Binder design notes: a two-helix minibinder against RimM

Target, RimM (ribosome maturation factor, possibly a single domain of it): MLYIGDLVNTHGIKGEVRIISSFKYKELVFKPHNIIYINDEKLEIKTYRKHKNYDMVTFEGYNDINEVLKFKGHKVYINKDDYTFPGPLNEELYGKKVYDKSKYIGVLKEIIDNGGGELLVVKGKKEYLIPYVDEFVKSVGENIELDLIKGFINED
Starting binder, 85 residues: SREARQERQRKKLEKQLKERNQQVVKHYKEYKKLHKAAKDAGSDERKMEVYDDFMDILGGLNKIFMALLSDWRAFKKQVAEENAQ

This is the structural model for those sequences.
Amino acid sequence: MLYIGDLVNTHGIKGEVRIISSFKYKELVFKPHNIIYINDEKLEIKTYRKHKNYDMVTFEGYNDINEVLKFKGHKVYINKDDYTFPGPLNEELYGKKVYDKSKYIGVLKEIIDNGGGELLVVKGKKEYLIPYVDEFVKSVGENIELDLIKGFINED
Amino acid sequence: SREARQERQRKKLEKQLKERNQQVVKHYKEYKKLHKAAKDAGSDERKMEVYDDFMDILGGLNKIFMALLSDWRAFKKQVAEENAQ
């Protein structure tokens, strides 16, 4: 099961829910008839709309706020085998060791994107944010190899 | 000299990139607080609006950083061309 986001609240009285997701291909998931999993329940998506930075969904068979309150605060998952994605998943990179000019600096915790481009969140001595761009990211294999501007990250 | 001019320009661009990254890091720390609040508690509509606004600000700052990175890329190309003469 692949984590793709969080159900953070209900919306209105007709069973719509508010999801926050940083999953790169979330719009291929949030389509009518696709399957997601919340609180170990298999759910079929009925409708999807984007509202600001939220993903608003309804589920087949869930038409009232009282039926969806149990999902509030739970993580949203998918089975990758139900989907075909056009490229590699950022979540497959999580946990990889990160080096800058061959010096270990930490572990990739997550990748975020809020409309300005992707940022690597690296946890080392401190938490570092590194733009996911070719100028800085030289290779992504067993490890992530960077080439940063001198002094770009401050480990002191 | 050519080397001195290149060094001044390099330092200027690198300073600008580092300063913008510091701003991104600052706003990311606030995003984490708001994201956790949205995940852990039933947030009212006001908290959701603040979260959304902060996500937009972080996106805008990152776009500015990417523009500076384009300038830095162009600078590196210019230096390589000058040094090949």
């Amino acid at each position: 099961m692949l984590y793709i986001g969080d159900l953070v609240n209900t919306h209105g009285i007709k069973g719509e829910v508010r999801i926050i997701s940083s999953f790169k291909y979330k719009e291929l998931v949030f389509k009518p008839h696709n399957i997601i999993y919340i609180n170990d329940e298999k759910l079929e998506i009925k409708t999807y709309r984007k509202h600001k930075n939220y993903d608003m969904v309804t589920f087949e068979g869930y038409n009232d706020i009282n039926e969806v309150l149990k999902f509030k605060g739970h993580k949203v998952y998918i089975n990758k085998d139900d989907y075909t994605f056009p490229g590699p998943l950022n979540e497959e990179l999580y946990g990889k060791k990160v080096y800058d000019k061959s010096k270990y600096i930490g572990v990739l915790k997550e990748i975020i994107d809020n409309g300005g481009g992707e940022l690597l969140v690296v946890k080392g001595k401190k938490e570092y944010l590194i733009p996911y761009v070719d100028e800085f990211v030289k290779s992504v294999g067993e490890n992530i190899e960077l080439d940063l501007i001198k002094g770009f990250i401050n480990e002191d | 000299s050519r080397e001195a001019r290149q060094e001044r320009q390099r330092k200027k661009l690198e300073k600008q990139l580092k300063e913008r990254n510091q701003q991104v890091v600052k706003h990311y720390k606030e995003y984490k607080k708001l994201h956790k609040a949205a995940k852990d508690a039933g947030s009212d509509e006001r908290k959701m609006e603040v979260y959304d606004d902060f996500m937009d600000i972080l996106g805008g700052l990152n776009k500015i950083f990417m523009a500076l990175l384009s300038d830095w890329r162009a600078f590196k190309k210019q230096v390589a061309e000058e040094n090949a003469q």

RimM is a bacterial protein that helps the small ribosomal subunit mature. The site on it has three kinds of surface. One is greasy, built from target residues Leu129, Pro131, Val133, Phe136, Ile149 and Phe152. One is polar and charged: Asn9, Arg18, Asn53, Tyr54 and Lys72, with the acids Glu110, Glu127 and Glu135 elsewhere on the site. The third is a loop running through Asn114, Gly116 and Gly117. Two binder helices cover this site. Helix 1 lays Leu17, Asn21 and Tyr28 along the greasy strands, while helix 2 runs from Met48, beside target Arg18 and Tyr54, through Asn62 at the glycine loop to Phe65 and Leu69.

The structures and outcomes below are all computed, not measured; they are what a prediction model expects, and real binding may differ. Each variant is compared with the current lead, the best design so far. Try to guess each outcome from the substitutions before reading on.

Variant 1. The substitutions are L17F and K18R, neighbors on helix 1. If this pair is tested, it should come out ahead of the starting design, so it becomes the current lead. Leu17 touches only target Ile149; Phe17 reaches Ile149, Phe136 and Phe152. Residue 18 trades contact with target Phe152 for a marginal one with Gly151. A likely reason for the gain is that a larger, aromatic side chain covers more of this greasy patch, though the two changes are not separated.

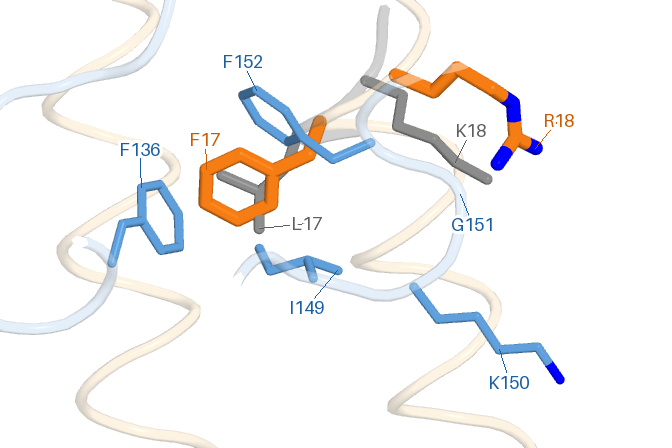
Close-up of L17F and K18R, with the old side chains gray, the new ones orange and target residues Phe136, Ile149, Lys150, Gly151 and Phe152 blue. Throughout, dashed lines are the polar contacts of just the one model drawn; some don't hold up in repeat predictions, and the text doesn't count them.

Variant 2. K32L on helix 1 is paired with S43A in the loop between the helices. Annotation: probably a much worse binder, so the current lead stays. In the lead, Lys32 forms a salt bridge with target Glu110, and Ser43 sits at the fringe of Asn9. With both replaced, the model no longer settles on a way for the binder to dock. Leucine cannot pair with an acid, which may be the cause, but S43A came along and is not cleared.

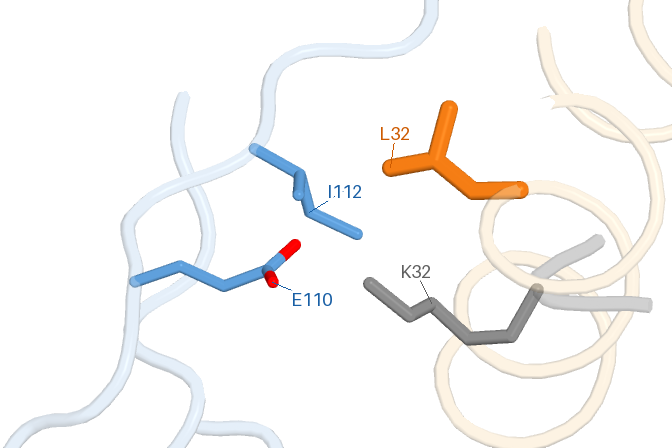
Close-up of K32L, laid onto the earlier design's pose, with target residues Glu110 and Ile112.

Variant 3. Y28A and H35D both fall on helix 1. Together the changes seem to do nothing to predicted binding, and the lead is kept. Tyr28 spans target Ile112, Val121 and Leu129, whereas Ala28 only grazes Leu129; His35 gives up Ile20, and Asp35 finds no steady partner. The binder shifts, and new contacts appear, including a salt bridge from binder Asp44 to target Lys72. These may offset the losses, but the contacts alone do not settle it.

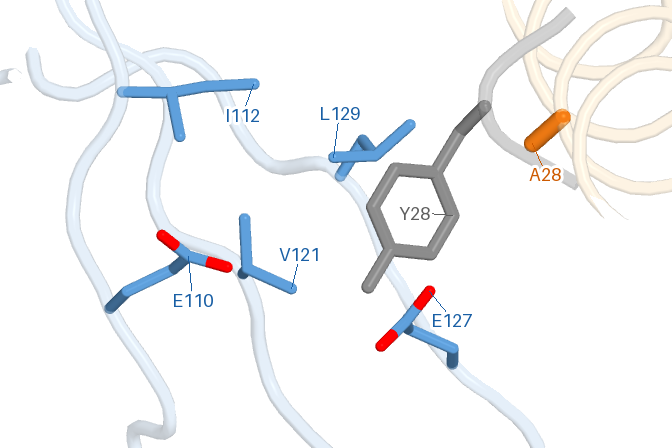
Close-up of Y28A, with target residues Glu110, Ile112, Val121, Glu127 and Leu129.

Variant 4. Here N21W and K32R on helix 1 join L58Y on helix 2. The variant is predicted to keep its affinity, and the lead does not change. Asn21 bonds to the backbone of target Leu129 and touches Phe152. Trp21 keeps both and spreads over Leu119, Ile130 and Pro131. Arg32 pairs with Glu110 and Glu127, and Tyr58 exchanges Asn114 for Leu119. The pose moves, and binder Val24, Tyr28 and Lys39 each lose a contact, so more contact at position 21 does not translate into a predicted gain.

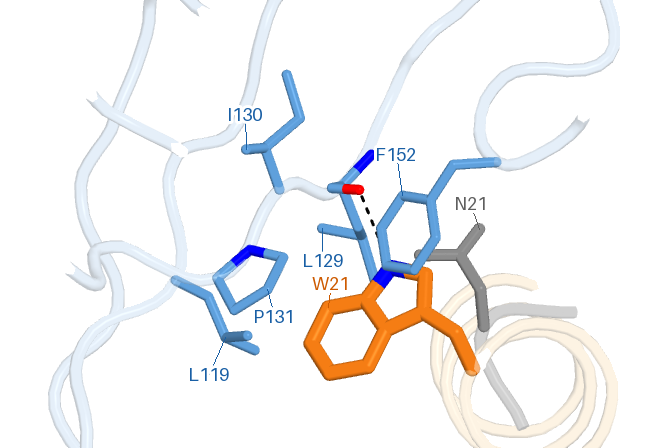
Close-up of N21W, with target residues Leu119, Leu129, Ile130, Pro131 and Phe152.

Variant 5. The substitutions are K39I on helix 1 and E49S on helix 2. In terms of binding the target, they presumably leave the binder on par with the current lead, which stands. Lys39 has a salt bridge with target Asp6; Ile39 still touches Asp6 but cannot pair with its charge. Position 49 has no steady contact before or after. The inference is that this salt bridge contributes little.

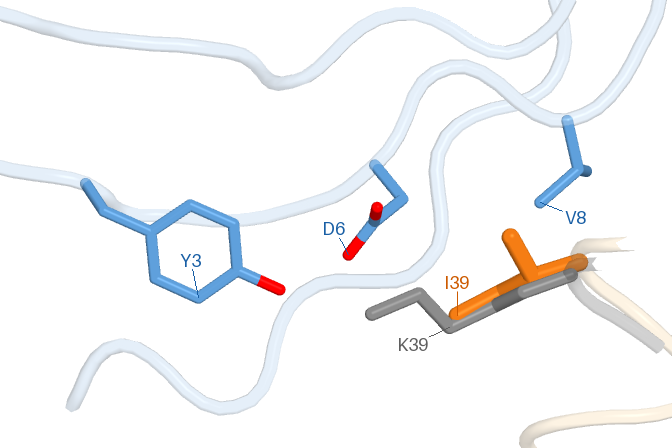
Close-up of K39I, with target residues Tyr3, Asp6 and Val8.

Variant 6. N21Y on helix 1 is combined with W72H on helix 2. If tested, this pair should come out behind the current lead, which is retained. Tyr21 keeps the bond to the backbone of target Leu129 and the contact with Phe152, and adds packing on Leu129. His72 still meets Ile149 but loses Glu135, and binder Lys39 lets go of Asp6. Position 21 gains contact, so the smaller ring at 72 is a possible culprit, but the pair does not isolate it.

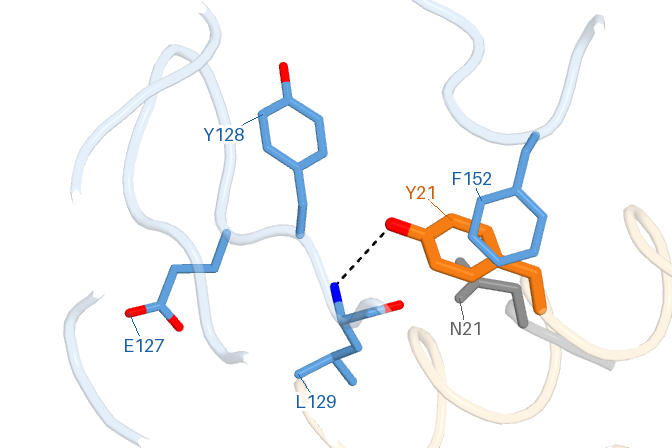
Close-up of N21Y, with target residues Glu127, Tyr128, Leu129 and Phe152.

Variant 7. A38F on helix 1 comes with M48V and L69Y on helix 2. Annotation: probably a much worse binder, and the lead is unchanged. Ala38 sits at the edge of target Val8 and Ile20, Met48 touches Val8 and Tyr54, and Leu69 lies on Val133, Glu135 and Phe136. With all three replaced, the predicted docking falls apart. Phenylalanine is far bulkier than alanine and may not fit between the partners, but any of the three could be responsible.

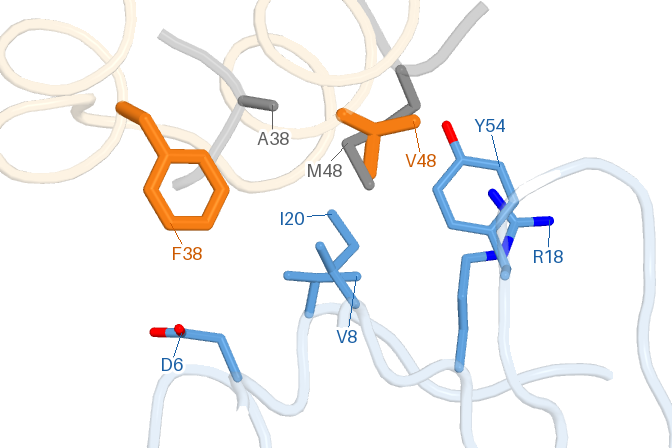
Close-up of M48V and A38F, with target residues Asp6, Val8, Arg18, Ile20 and Tyr54.

Variant 8. M48E and N62H both lie on helix 2. The change seems to help, by prediction, and this variant becomes the current lead. Glu48 gives up Met48's contact with target Val8, keeps Tyr54, and adds a salt bridge with Arg18 and a hydrogen bond to Asn9. His62 stays at the glycine loop, touching Gly116 and Gly117. The pose also shifts, bringing binder Asp44 to target Lys72 and costing Lys39 its contact with Asp6. Opposite charges meeting at Arg18 may contribute, but the shift and the second substitution leave the cause open.

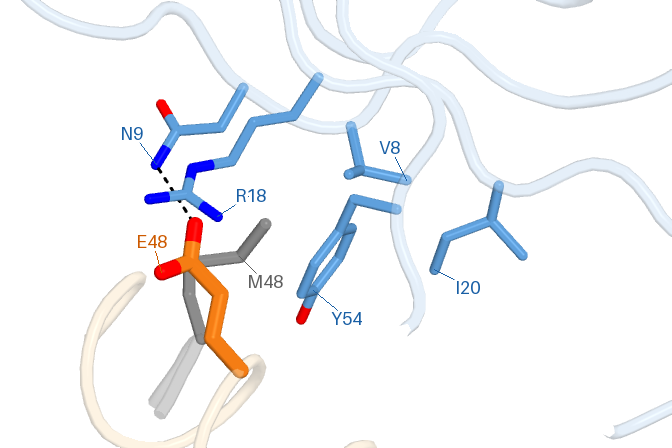
Close-up of M48E, with target residues Val8, Asn9, Arg18, Ile20 and Tyr54.

Variant 9. Q6R and R20Y on helix 1 are made with K47E on helix 2. This variant is predicted to gain affinity, and it takes over as the lead. Arg20 has no steady contact, while Tyr20 lies against target Pro131 and Phe152. Positions 6 and 47 touch nothing steadily before or after. Binder Lys32 also gains a salt bridge with Glu127. An aromatic ring suits this greasy patch, so R20Y is the likeliest source of the gain, though it was not tried alone.

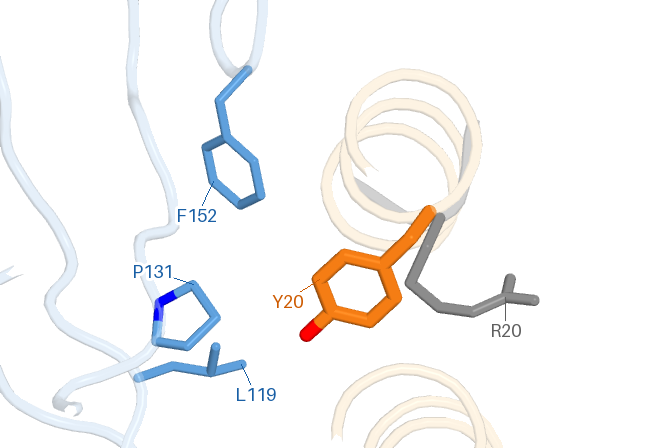
Close-up of R20Y, with target residues Leu119, Pro131 and Phe152.

Variant 10. E14D and F17Q on helix 1 are joined by L58E on helix 2. These substitutions presumably make the binder far inferior to the current lead, so they are dropped. Gln17 keeps target Ile149 and Phe152 but loses Phe136. Asp14 has only marginal contacts, and Glu58 loses Leu119 along with its backbone hydrogen bond to Asn114. Putting polar or charged groups where greasy ones sat is a plausible reason, shared among the changes.

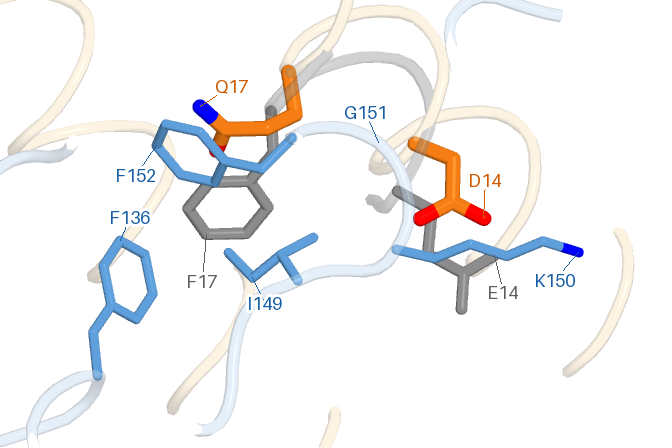
Close-up of F17Q and E14D, with target residues Phe136, Ile149, Lys150, Gly151 and Phe152.

Variant 11. The substitutions are N21M on helix 1 and M55I on helix 2. If tested, the pair should come out level with the current lead, which stays. Met21 loses the bond to the backbone of target Leu129 but packs on Leu129, Ile130 and Phe152. Ile55 keeps Asn53 and loses Asn114. At position 21, greasy contact may make up for the lost hydrogen bond.

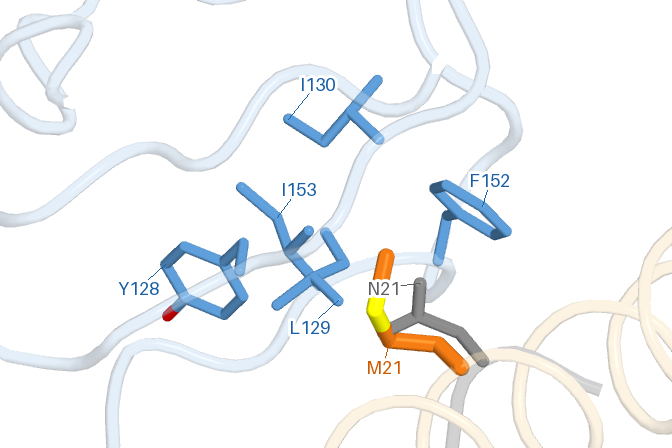
Close-up of N21M, with target residues Tyr128, Leu129, Ile130, Phe152 and Ile153.

Variant 12. E14L on helix 1 accompanies F65Y on helix 2. Annotation: probably a much worse binder, and the lead is kept. Tyr65 holds the same target residues as Phe65: Pro131, Val133 and Phe136. Leu14 moves from Ile149 to Lys150 and Gly151. Elsewhere, binder Tyr20 loses both Pro131 and Phe152, and Phe17 loses Phe136. The loss of these aromatic contacts fits the predicted drop, but which substitution triggers it is unclear.

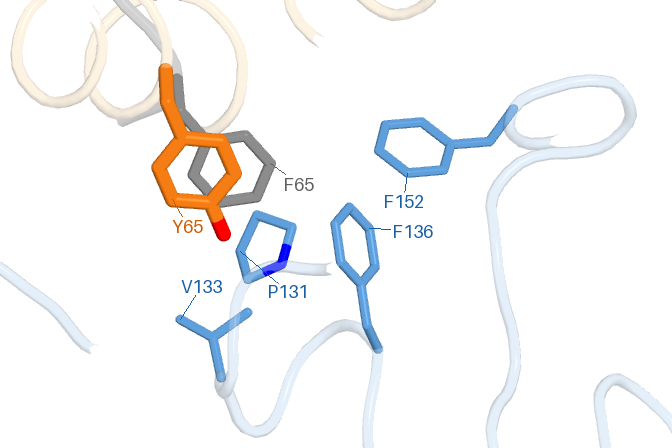
Close-up of F65Y, with target residues Pro131, Val133, Phe136 and Phe152.

Variant 13. R6Q on helix 1 is paired with M66Q on helix 2. The change seems to do nothing to predicted binding, so the lead remains. Neither position has a steady target contact before or after, which fits the result. Lys32 loses its salt bridge with target Glu127, at no visible cost. Since R6Q undoes the earlier Q6R, arginine at position 6 looks unnecessary.

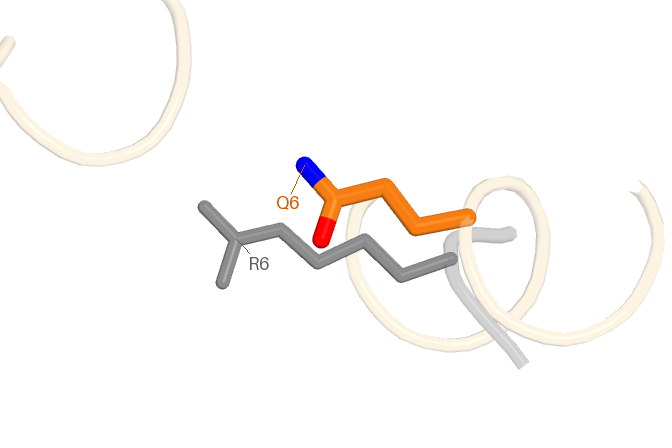
Close-up of R6Q, where no target residue is close enough to be drawn.

Variant 14. E14R and R18Q are both on helix 1. The variant is predicted to keep its affinity, and the lead does not change. Arg14 still packs on target Ile149 and now also on Lys150, despite the like charge. Gln18 stays on Gly151 and adds a hydrogen bond to its backbone. The contacts are largely preserved, which may be why little changes.

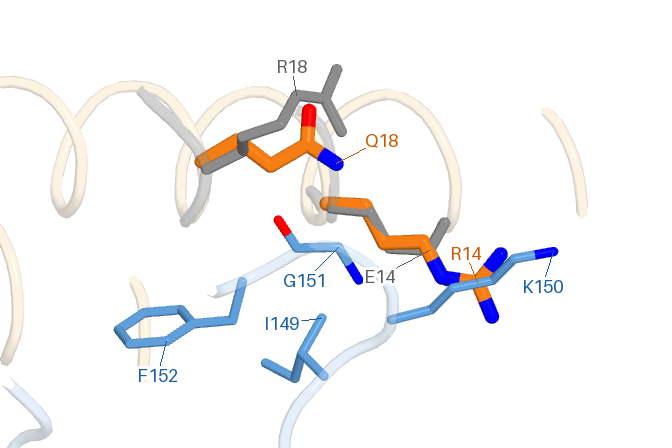
Close-up of E14R and R18Q, with target residues Ile149, Lys150, Gly151 and Phe152.

Variant 15. E14Q on helix 1 is tried with D44E at the start of helix 2. In terms of binding the target, the binder is presumably on par with the current lead, which stands. Gln14 keeps target Ile149. Glu44 keeps the hydrogen bond to Asn9 and the salt bridge with Lys72, as expected when one acid replaces another.

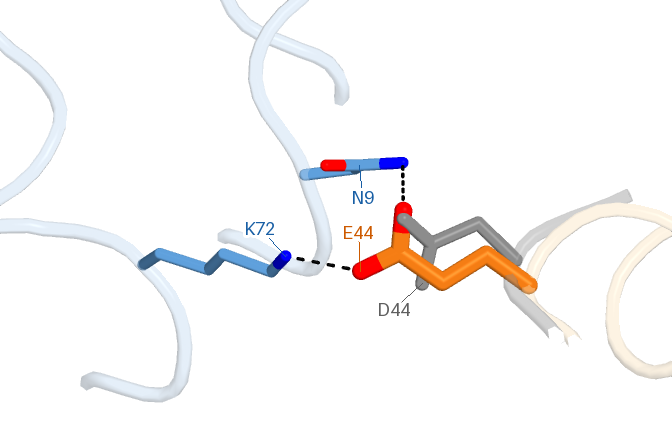
Close-up of D44E, with target residues Asn9 and Lys72.

Variant 16. H35M on helix 1 goes with H62N on helix 2. If tested, this pair should come out level with the current lead, which is retained. Position 35 has no steady contact either way. Asn62 keeps the hydrogen bond to the backbone of target Gly116 but loses the packing on Gly116 and Gly117. Either polar side chain seems able to serve this loop, so His62 is not clearly an advantage.

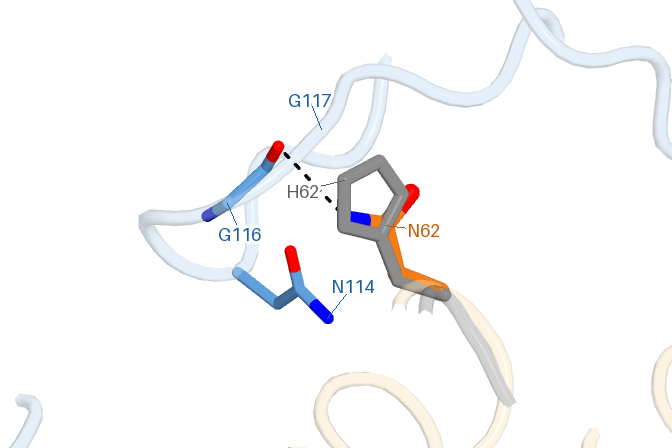
Close-up of H62N, with target residues Asn114, Gly116 and Gly117.

Variant 17. Three helix 2 substitutions come together: E48R, F54Y and L58T. Annotation: probably a neutral change, and the lead stays. Arg48 loses everything Glu48 had, namely target Asn9, Tyr54 and the salt bridge with Arg18, and now faces Arg18 with like charge. Thr58 keeps Asn114 but loses Leu119, and Tyr54 of the binder barely meets Ile112, as Phe54 did. A penalty would be the natural guess, and the contacts do not explain its absence.

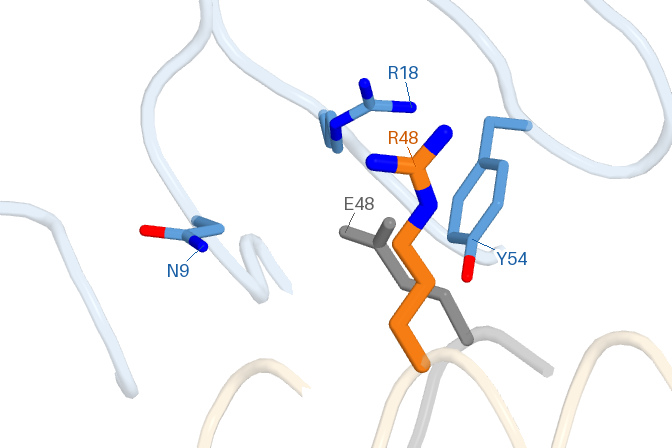
Close-up of E48R, with target residues Asn9, Arg18 and Tyr54.

Variant 18. Y51S and L69D are both on helix 2. The change seems to do nothing to predicted binding, and it is not carried forward. Ser51 loses target Ile20, Asn53 and Tyr54, and Asp69 exchanges Val133 for an uncomfortable place beside Glu135. Binder Trp72 gains a hydrogen bond to Glu135, and Met55 gains Ile112. These may compensate in part, but the contacts do not fully account for the result.

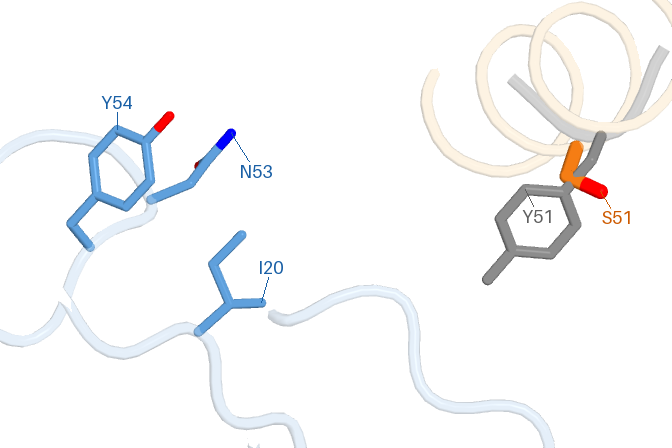
Close-up of Y51S, with target residues Ile20, Asn53 and Tyr54.

The best design overall is the lead set by variant 9. It carries L17F, K18R, M48E, N62H, Q6R, R20Y and K47E, and is predicted to be a far better binder than the starting design.

Final binder: SREARRERQRKKLEKQFREYNQQVVKHYKEYKKLHKAAKDAGSDEREEEVYDDFMDILGGLHKIFMALLSDWRAFKKQVAEENAQ

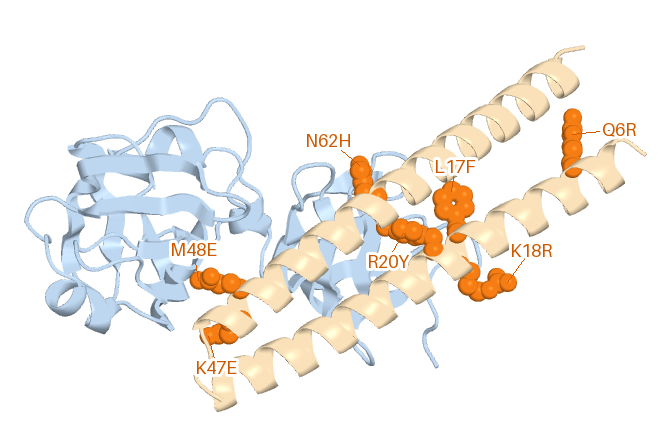
The whole final complex, with the target pale blue, the binder pale orange and the side chains that differ from the start shown as orange spheres.

What this target wants from a binder

The predictions favor aromatic side chains on helix 1 facing the target's greasy patch. Phe17, over Phe136, Ile149 and Phe152, and Tyr20, over Pro131 and Phe152, each arrive in a variant with a predicted gain. Large predicted losses follow when Phe17 becomes glutamine or when Tyr20 loses its contacts, though always with other changes present. Position 21 accepts asparagine, tryptophan or methionine at no predicted cost, so extra bulk there brings no clear benefit. The tyrosine variant does worse, but in company with W72H.

Near the acids Glu110 and Glu127, position 32 is best kept positive: arginine is tolerated, while leucine appears in a variant that loses its docking. Position 44 suits an acid, aspartate or glutamate, facing Lys72. At position 48, glutamate arrives with a gain, yet arginine later costs nothing, so the salt bridge with Arg18 should not be treated as essential. At the glycine loop, position 62 works with asparagine or histidine.

The predictions advise caution with leucine at 14, where glutamine and arginine are tolerated, with glutamate at 58, where threonine is tolerated, and with bulk at 38. Each of these warnings comes from combined substitutions, so each deserves a test alone. The broader lesson is that counting contacts is not enough: several variants lose or gain many of them with no predicted effect.